# Substitutions in a Minibinder Directed at a Bacterial 4,5-Dioxygenase

The starting design was a helical minibinder of 94 residues, modelled against a bacterial 4,5-dioxygenase at a site formed mostly by strands and loops.

Target sequence: MPSSPLPKRPTNDYDQYHAHVYFDADSVELASSICHQAGELFDIQVGRVHQKLVGPHPRWSCQLSFSKDQFDRLIPWLEENRNDLTVFVHALTGDDLADHTTHASWLGESVPLNLTVFGIEGAVAEEKVSS

Starting binder sequence: QSLREQLEDLAARAAALQPKGAAEVLRNFREFIEAIFGGKSARQLAAALYKLEMSGDQEAAKELARILRNNFDELRRRLGDRSLEIIRNFIEAV

This is the structural model for those sequences.
Amino acid sequence: MPSSPLPKRPTNDYDQYHAHVYFDADSVELASSICHQAGELFDIQVGRVHQKLVGPHPRWSCQLSFSKDQFDRLIPWLEENRNDLTVFVHALTGDDLADHTTHASWLGESVPLNLTVFGIEGAVAEEKVSS
Amino acid sequence: QSLREQLEDLAARAAALQPKGAAEVLRNFREFIEAIFGGKSARQLAAALYKLEMSGDQEAAKELARILRNNFDELRRRLGDRSLEIIRNFIEAV
Repeated sequence: MPSSPLPKRPTNDYDQYHAHVYFDADSVELASSICHQAGELFDIQVGRVHQKLVGPHPRWSCQLSFSKDQFDRLIPWLEENRNDLTVFVHALTGDDLADHTTHASWLGESVPLNLTVFGIEGAVAEEKVSS
Repeated sequence: QSLREQLEDLAARAAALQPKGAAEVLRNFREFIEAIFGGKSARQLAAALYKLEMSGDQEAAKELARILRNNFDELRRRLGDRSLEIIRNFIEAV
């Protein structure tokens, strides 16, 4: 069992969600099994099992995409079946930064996200953008 | 066929291959298309590509990379250096 205090737990306050199951080389088969079982059991979209860092995620990950209608069955199932793996849960509201901060929650230990993709490092001057 | 039309056609094909997630796929492609054509920052482009990569059907990602590669001269005319680097890195990672 994880020894760290659990951070914010998921609550069903939004319409659409992602859950990212985090893993490493030693746990890729477990994470893949969890995600594909969830896909079958709850009829939800399962992303690729990424064996590289993608976006804000500091670990390898696989995404589950689901709605508020699946939340109350999926989240307890993930808690029971994740073993020691961290699951990062966030809303889809159209505000990427808020979705990955104030609208985010964790099963297991939280880990710091890489929020540079959302501009958190204070990029006040826009990079050159052409239309 | 224009770059925008190629991307819109790919979005439709990708959504058809993922019926459970079709609406999300279409939203993610719309966001990406607007990041290319709508005067968005390099960070907004990176976020849009992240969403496509995370949600993605593998074949759709390969076809996206092919479309971007084949149209790179137009992208160079539209986008700044950081956005081009982001796209080049995506193309090479697929």

The binder's third helix supplied much of the interface. Its Y50 lay against the target loop from V54 to H57 and hydrogen-bonded to target H57 and H100, while its M54 rested among target H50, V54, H57 and Q63. On the same helix, K51 and E53 formed salt bridges with target D96 and K52, respectively, and A47 met target F118. From the binder's second helix, E24 hydrogen-bonded to target H18 and S65, and in the preceding loop Q18 and K20 reached target Q45 and D43.

All structures and effects on binding described here were computed rather than measured, with each outcome judged from how a structure prediction model rated the interface. Each mutant was compared with the incumbent, the best design up to that point, and every substitution refers to the binder.

## 1. E24Q

The E24Q mutant was a far poorer predicted binder than the starting design. Binder E24 had rested on target H18 and hydrogen-bonded to both H18 and S65, but with glutamine the binder could not be placed reliably. Glutamine keeps nearly the same shape while exchanging a charged carboxylate for a neutral amide, which suggests that these strand residues favored the charge or the paired acceptor oxygens.

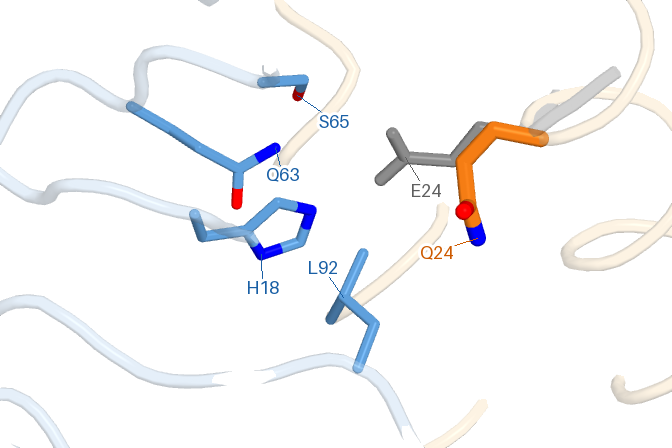
E24Q laid onto the earlier pose near target H18, Q63, S65 and L92, with the old side chain in gray, the new one in orange and target residues in blue. The close-ups each come from a single predicted structure, whose polar contacts are dashed; only those that persist from model to model count as bonds in the text.

## 2. F37S

F37S, in the second helix, also made a much poorer predicted binder. Binder F37 had no persistent contact with the target, yet the mutant had no dependable docked position. The interface contacts did not explain this. Replacing a large aromatic group with a small polar one may have disturbed the packing of the binder's own helices.

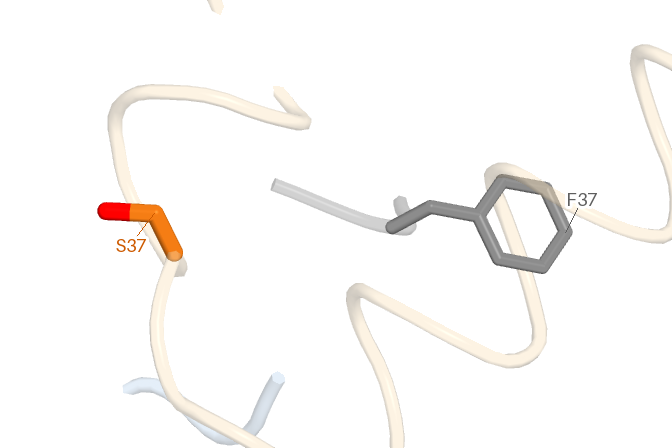
F37S laid onto the earlier pose, with no target residue near enough to be drawn.

## 3. E53Y and G80Y

Combining E53Y with G80Y gave a markedly poorer predicted binder. Binder E53 had paired with target K52, leaned on target V54 and made backbone hydrogen bonds with target R48 and H50, whereas G80, in a binder loop, had no regular partner on the target. The mutant's placement was uncertain. Loss of the salt bridge and loss of a flexible loop glycine were both plausible causes, and the pairing did not separate them.

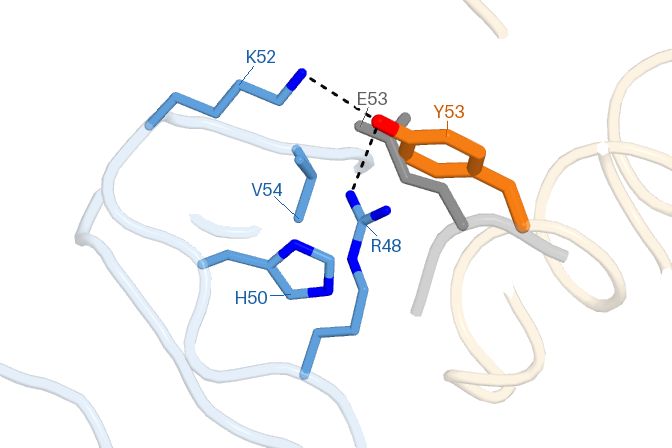
E53Y beside target R48, H50, K52 and V54.

## 4. E24R

With E24R, the design became a far poorer predicted binder. No convincing complex replaced the one in which glutamate had hydrogen-bonded to target H18 and S65. Arginine is longer, positively charged and a hydrogen-bond donor. Since the conservative glutamine had also fared badly, the simplest inference was that both mutants suffered from removal of the carboxylate.

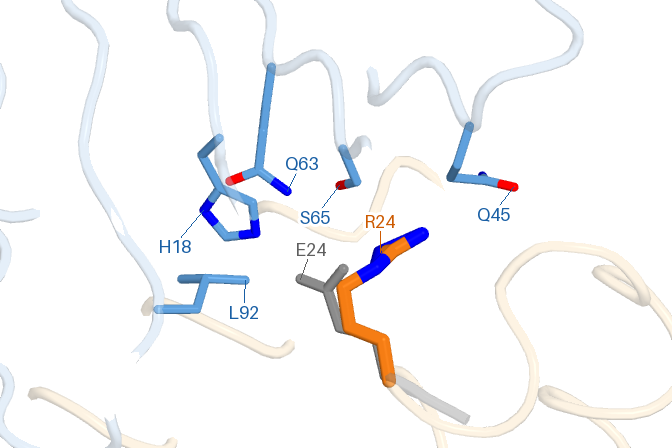
E24R superimposed on the earlier pose, with target H18, Q45, Q63, S65 and L92.

## 5. A46W

A46W yielded a much poorer predicted binder than the incumbent. The alanine, on the binder's third helix, had only grazed target V117, and the tryptophan mutant found no well-defined position. A light contact need not signal spare room, and the bulky indole probably could not fit without displacing the helix.

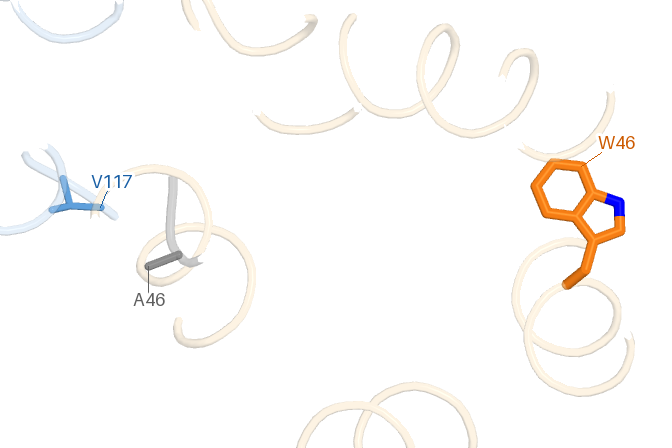
A46W laid onto the earlier pose next to target V117.

## 6. R82Y

The R82Y mutant was about as good a predicted binder as the starting design, which remained the incumbent. Neither arginine nor tyrosine at this fifth-helix position engaged the target consistently, which probably accounted for the tolerance. A backbone hydrogen bond appeared between binder A93 and target K52 but brought no evident advantage.

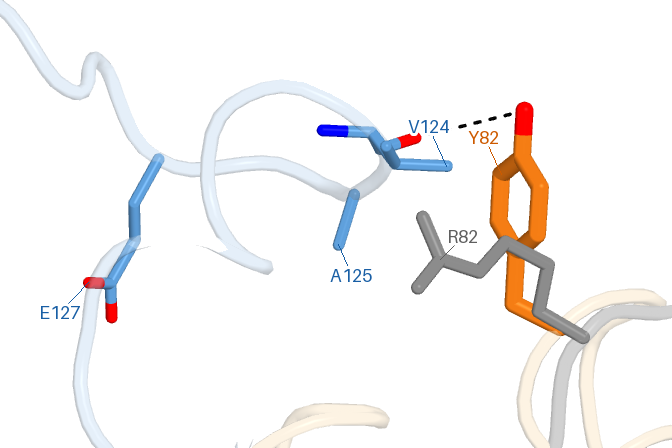
R82Y with target V124, A125 and E127.

## 7. K20Y

A far poorer predicted binder resulted from K20Y. The lysine had extended from a binder loop to lie against target D43 and form a salt bridge with it, and after the substitution the complex could not be modelled with confidence. Tyrosine can donate a hydrogen bond but carries no positive charge, so the loss of this ionic pairing was a likely cause.

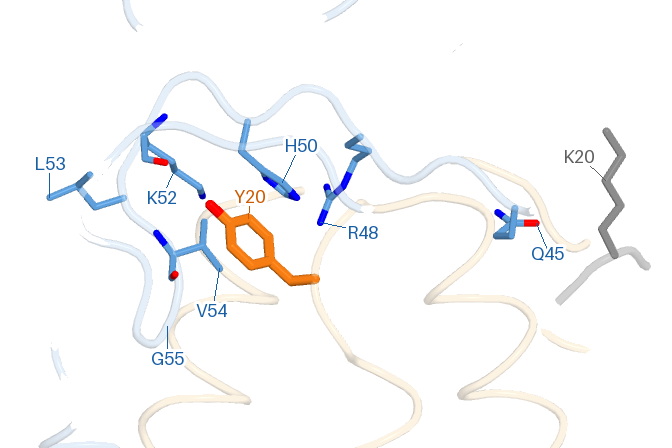
K20Y superimposed on the earlier pose, with target residues including Q45, R48, H50 and K52.

## 8. Y50V and Q58W

The mutant carrying Y50V and Q58W was a poorer predicted binder. Binder Y50 had covered target V54, G55, P56 and H57 and hydrogen-bonded to target H57 and H100, while Q58, on the binder's fourth helix, had touched target R48. No trustworthy arrangement emerged for the mutant. Valine lacks the reach, ring and hydroxyl of tyrosine, which made it a reasonable suspect, although the added tryptophan could also have contributed.

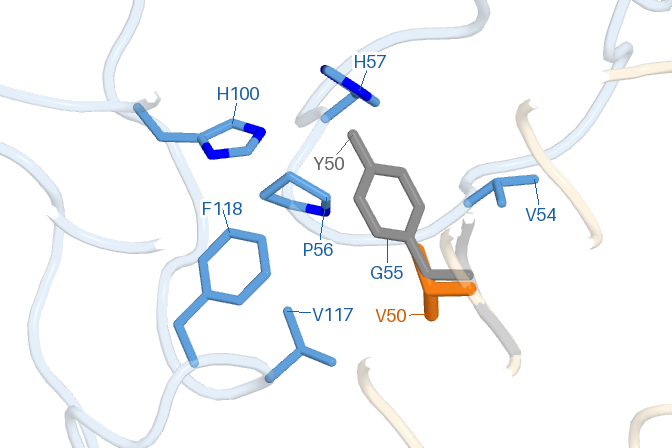
Y50V beside target V54, G55, P56, H57, H100, V117 and F118.

## 9. K51R

K51R produced a poorer predicted binder despite conserving the charge. Binder K51 had formed a salt bridge with target D96, whereas the arginine mutant's docking was too uncertain to assign contacts. Positive charge alone was apparently insufficient, perhaps because the broad, planar guanidinium group suited the local geometry less well than the compact amine of lysine.

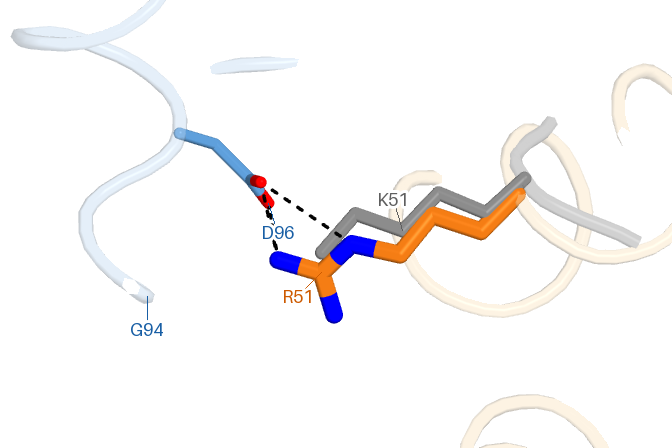
K51R near target G94 and D96.

## 10. G56L

The G56L mutant was a far better predicted binder and became the incumbent. In the loop following the binder's third helix, leucine only brushed target R48, as glycine had. The contacts shifted elsewhere: binder K51 now packed against target D96, and binder A93 gained a backbone hydrogen bond with target K52. Meanwhile, binder Q18 lost its hydrogen bond to target Q45, binder E53 its backbone hydrogen bond with target H50, and binder M54 its contact with target H57.

These exchanges did not clearly explain so large a gain. Leucine allows far fewer backbone conformations than glycine, so it may have steadied the loop or improved packing within the binder. The substitution was carried forward.

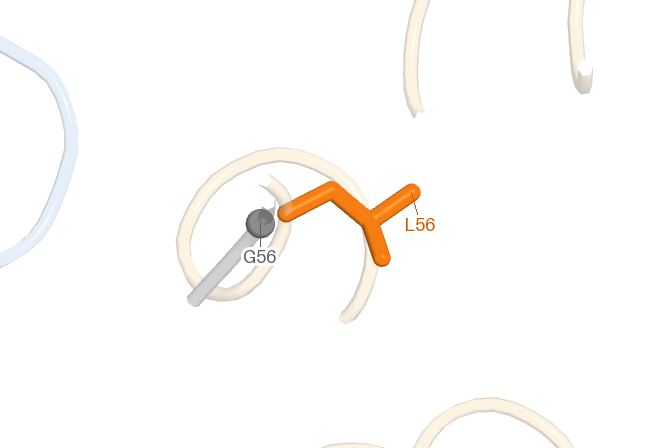
G56L, with no target residue close enough to be drawn.

## 11. A46V

Added to the new incumbent, A46V gave a poorer predicted binder. Valine made fuller contact with target V117 than alanine had, but the closer packing did not translate into a benefit. Valine branches at the beta carbon and is less favorable in helices than alanine, so it may have strained the third helix or crowded its approach to the target.

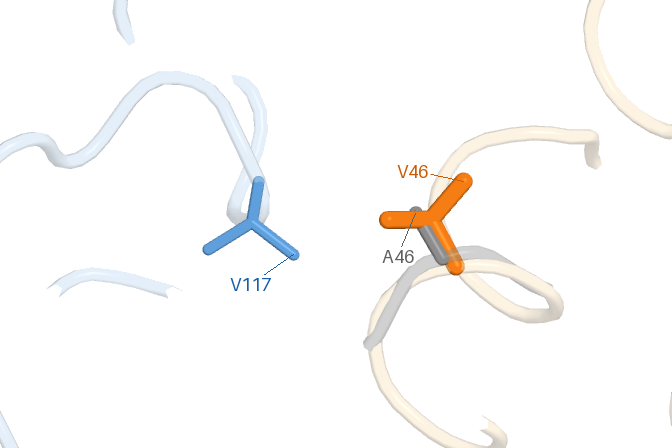
A46V next to target V117.

## 12. A47Y

A47Y made the design a much poorer predicted binder. Alanine had sat against target F118; tyrosine kept that contact, extended to target V117 and D96, and hydrogen-bonded to the latter. Binder E31 also ceased to lie near the like charge of target D96. Against these apparent gains, binder K51 lost its packing with target D96, and binder A93 its backbone hydrogen bond with target K52. The large ring may have competed with the binder's lysine for space beside the aspartate.

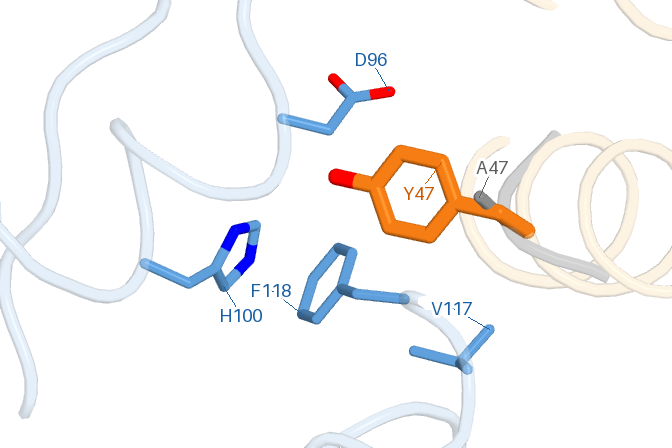
A47Y among target D96, H100, V117 and F118.

## 13. K20F and E24S

Together, K20F and E24S produced a far poorer predicted binder. Phenylalanine gave up the lysine's salt bridge and packing with target D43 and only skimmed target Q45. Serine, much shorter than glutamate, kept no lasting contact with target H18 or S65. The backbone hydrogen bond between binder A93 and target K52 also disappeared. The cost could not be divided between the substitutions, but it agreed with the earlier single mutants at both positions.

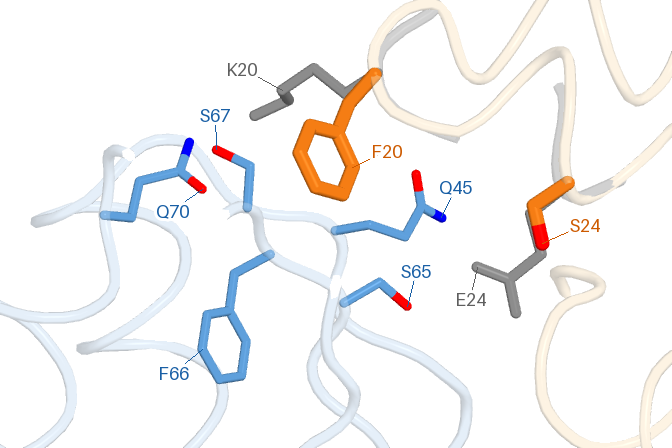
K20F and E24S, with the old binder laid onto the new pose, near target Q45, S65, F66, S67 and Q70.

## 14. A46M and M54Y

The combination of A46M and M54Y was a poorer predicted binder than the incumbent. Methionine at binder position 46 packed against target V117, which alanine had scarcely reached. Tyrosine at binder position 54 retained the contacts with target H50, V54 and Q63, added target H20 and H57, and hydrogen-bonded to target S61 and the backbone of V54. However, binder Y50 lost both its packing and its hydrogen bond with target H57, and binder A47 left target F118. The larger side chains seemed to gain contacts at their neighbors' expense, though this mutant alone could not show which was responsible.

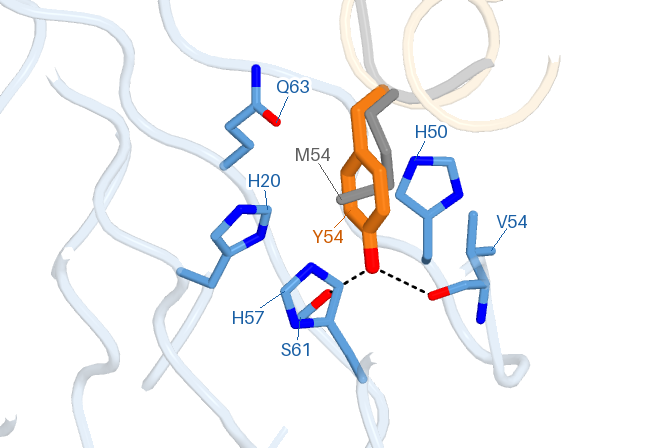
M54Y in the double mutant, with target H20, H50, V54, H57, S61 and Q63.

## 15. D57G and Q58E

D57G and Q58E together gave a far better predicted binder, and both joined G56L in the incumbent. Binder loop position 57 made only marginal contact with target R48 before and after. Binder Q58 had hydrogen-bonded to that arginine in the previous incumbent, whereas E58 merely grazed it. Elsewhere, binder Q18 gained packing against target Q45, and binder A93 lost its backbone hydrogen bond with target K52.

The contacts offered no clear explanation, and no new salt bridge was seen. Glycine may have eased the turn, or glutamate may have stabilized the start of the fourth helix, where negative charge is generally favorable. Neither substitution was tested alone.

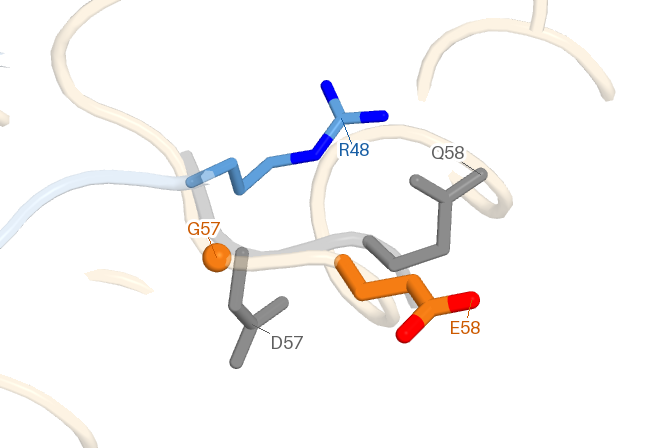
D57G and Q58E beside target R48.

## 16. R43Q

R43Q left the design a comparable predicted binder and was not retained. On the binder's third helix, arginine had lain along target V117, F118 and G119. Glutamine kept the packing with the latter two and hydrogen-bonded to the backbone of target V117. This stretch of loop therefore appeared to accept either polar side chain without needing a positive charge.

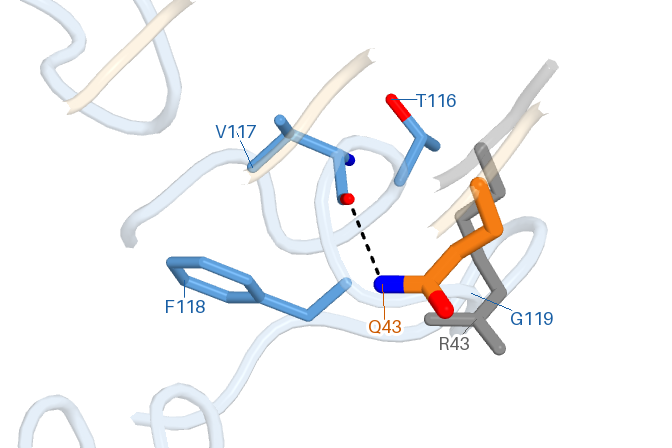
R43Q alongside target T116, V117, F118 and G119.

## 17. M54Y

On its own, M54Y resulted in a poorer predicted binder, and the incumbent stood. Tyrosine again added target H20 and H57 to the methionine's contacts and hydrogen-bonded to target S61 and the V54 backbone. Binder E53 gained backbone hydrogen bonds with target R48 and H50, and binder Y50 reached target V117. Yet Y50 lost its packing with target V54 and its hydrogen bond to target H57, and binder A47 again parted from target F118. Because similar losses recurred without A46M, the new tyrosine probably shifted the third helix away from a more favorable seating.

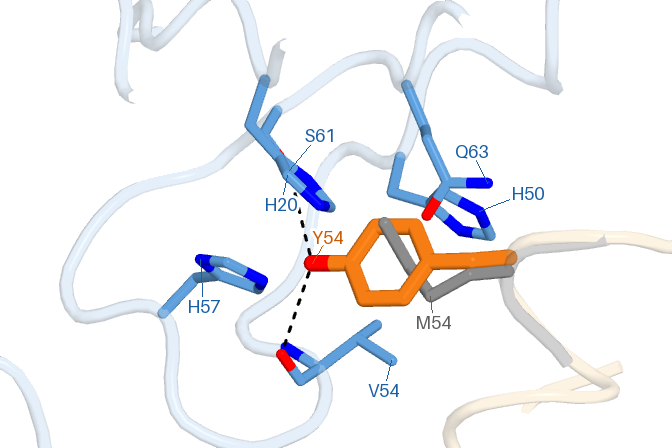
M54Y as a single substitution, with target H20, H50, V54, H57, S61 and Q63.

## The final design and the preferences of the site

The best design of the series was mutant 15, which carried G56L, D57G and Q58E. It was a far better predicted binder than the starting design, and its interface was modelled with confidence.

Final binder sequence: QSLREQLEDLAARAAALQPKGAAEVLRNFREFIEAIFGGKSARQLAAALYKLEMSLGEEAAKELARILRNNFDELRRRLGDRSLEIIRNFIEAV

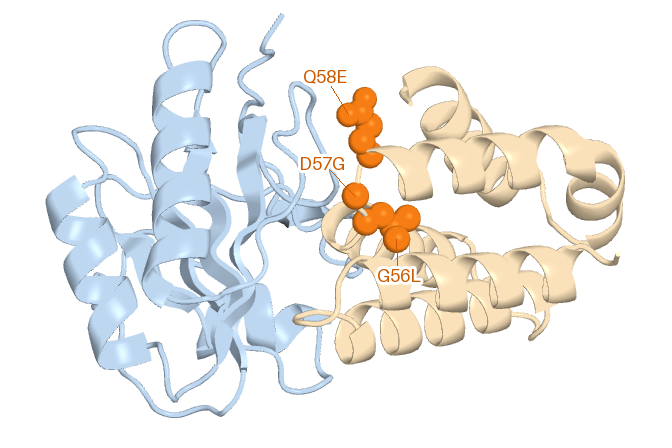
The whole final complex, with the target in pale blue, the binder in pale orange and the side chains that differ from the start as orange spheres.

The predictions favored a binder whose third helix presented a tyrosine at position 50 and a flexible methionine at position 54. In the final model, binder Y50 packed against target V54 to H57, H100 and F118 and hydrogen-bonded to both histidines, although its contribution was never isolated. Binder M54 lay against target H50, V54 and Q63. Around this center, the preferred binder residues were glutamate at 24 for target H18 and S65, lysine at 20 for target D43, and lysine rather than arginine at 51 for target D96. Glutamate at binder position 53 complemented target K52, with support only from a double mutant.

The predictions also favored small alanines at binder positions 46 and 47, facing target V117 and F118, and retention of binder F37 away from the interface. Binder positions 43 and 82 tolerated the alternatives tried. The gains came from leucine, glycine and glutamate at binder positions 56 to 58, which hardly touched the target and may have acted through the binder's own conformation. The changes to avoid, according to these predictions, were removing the charged groups that paired with the target and enlarging binder positions 46, 47 or 54, even when the larger side chain made additional contacts.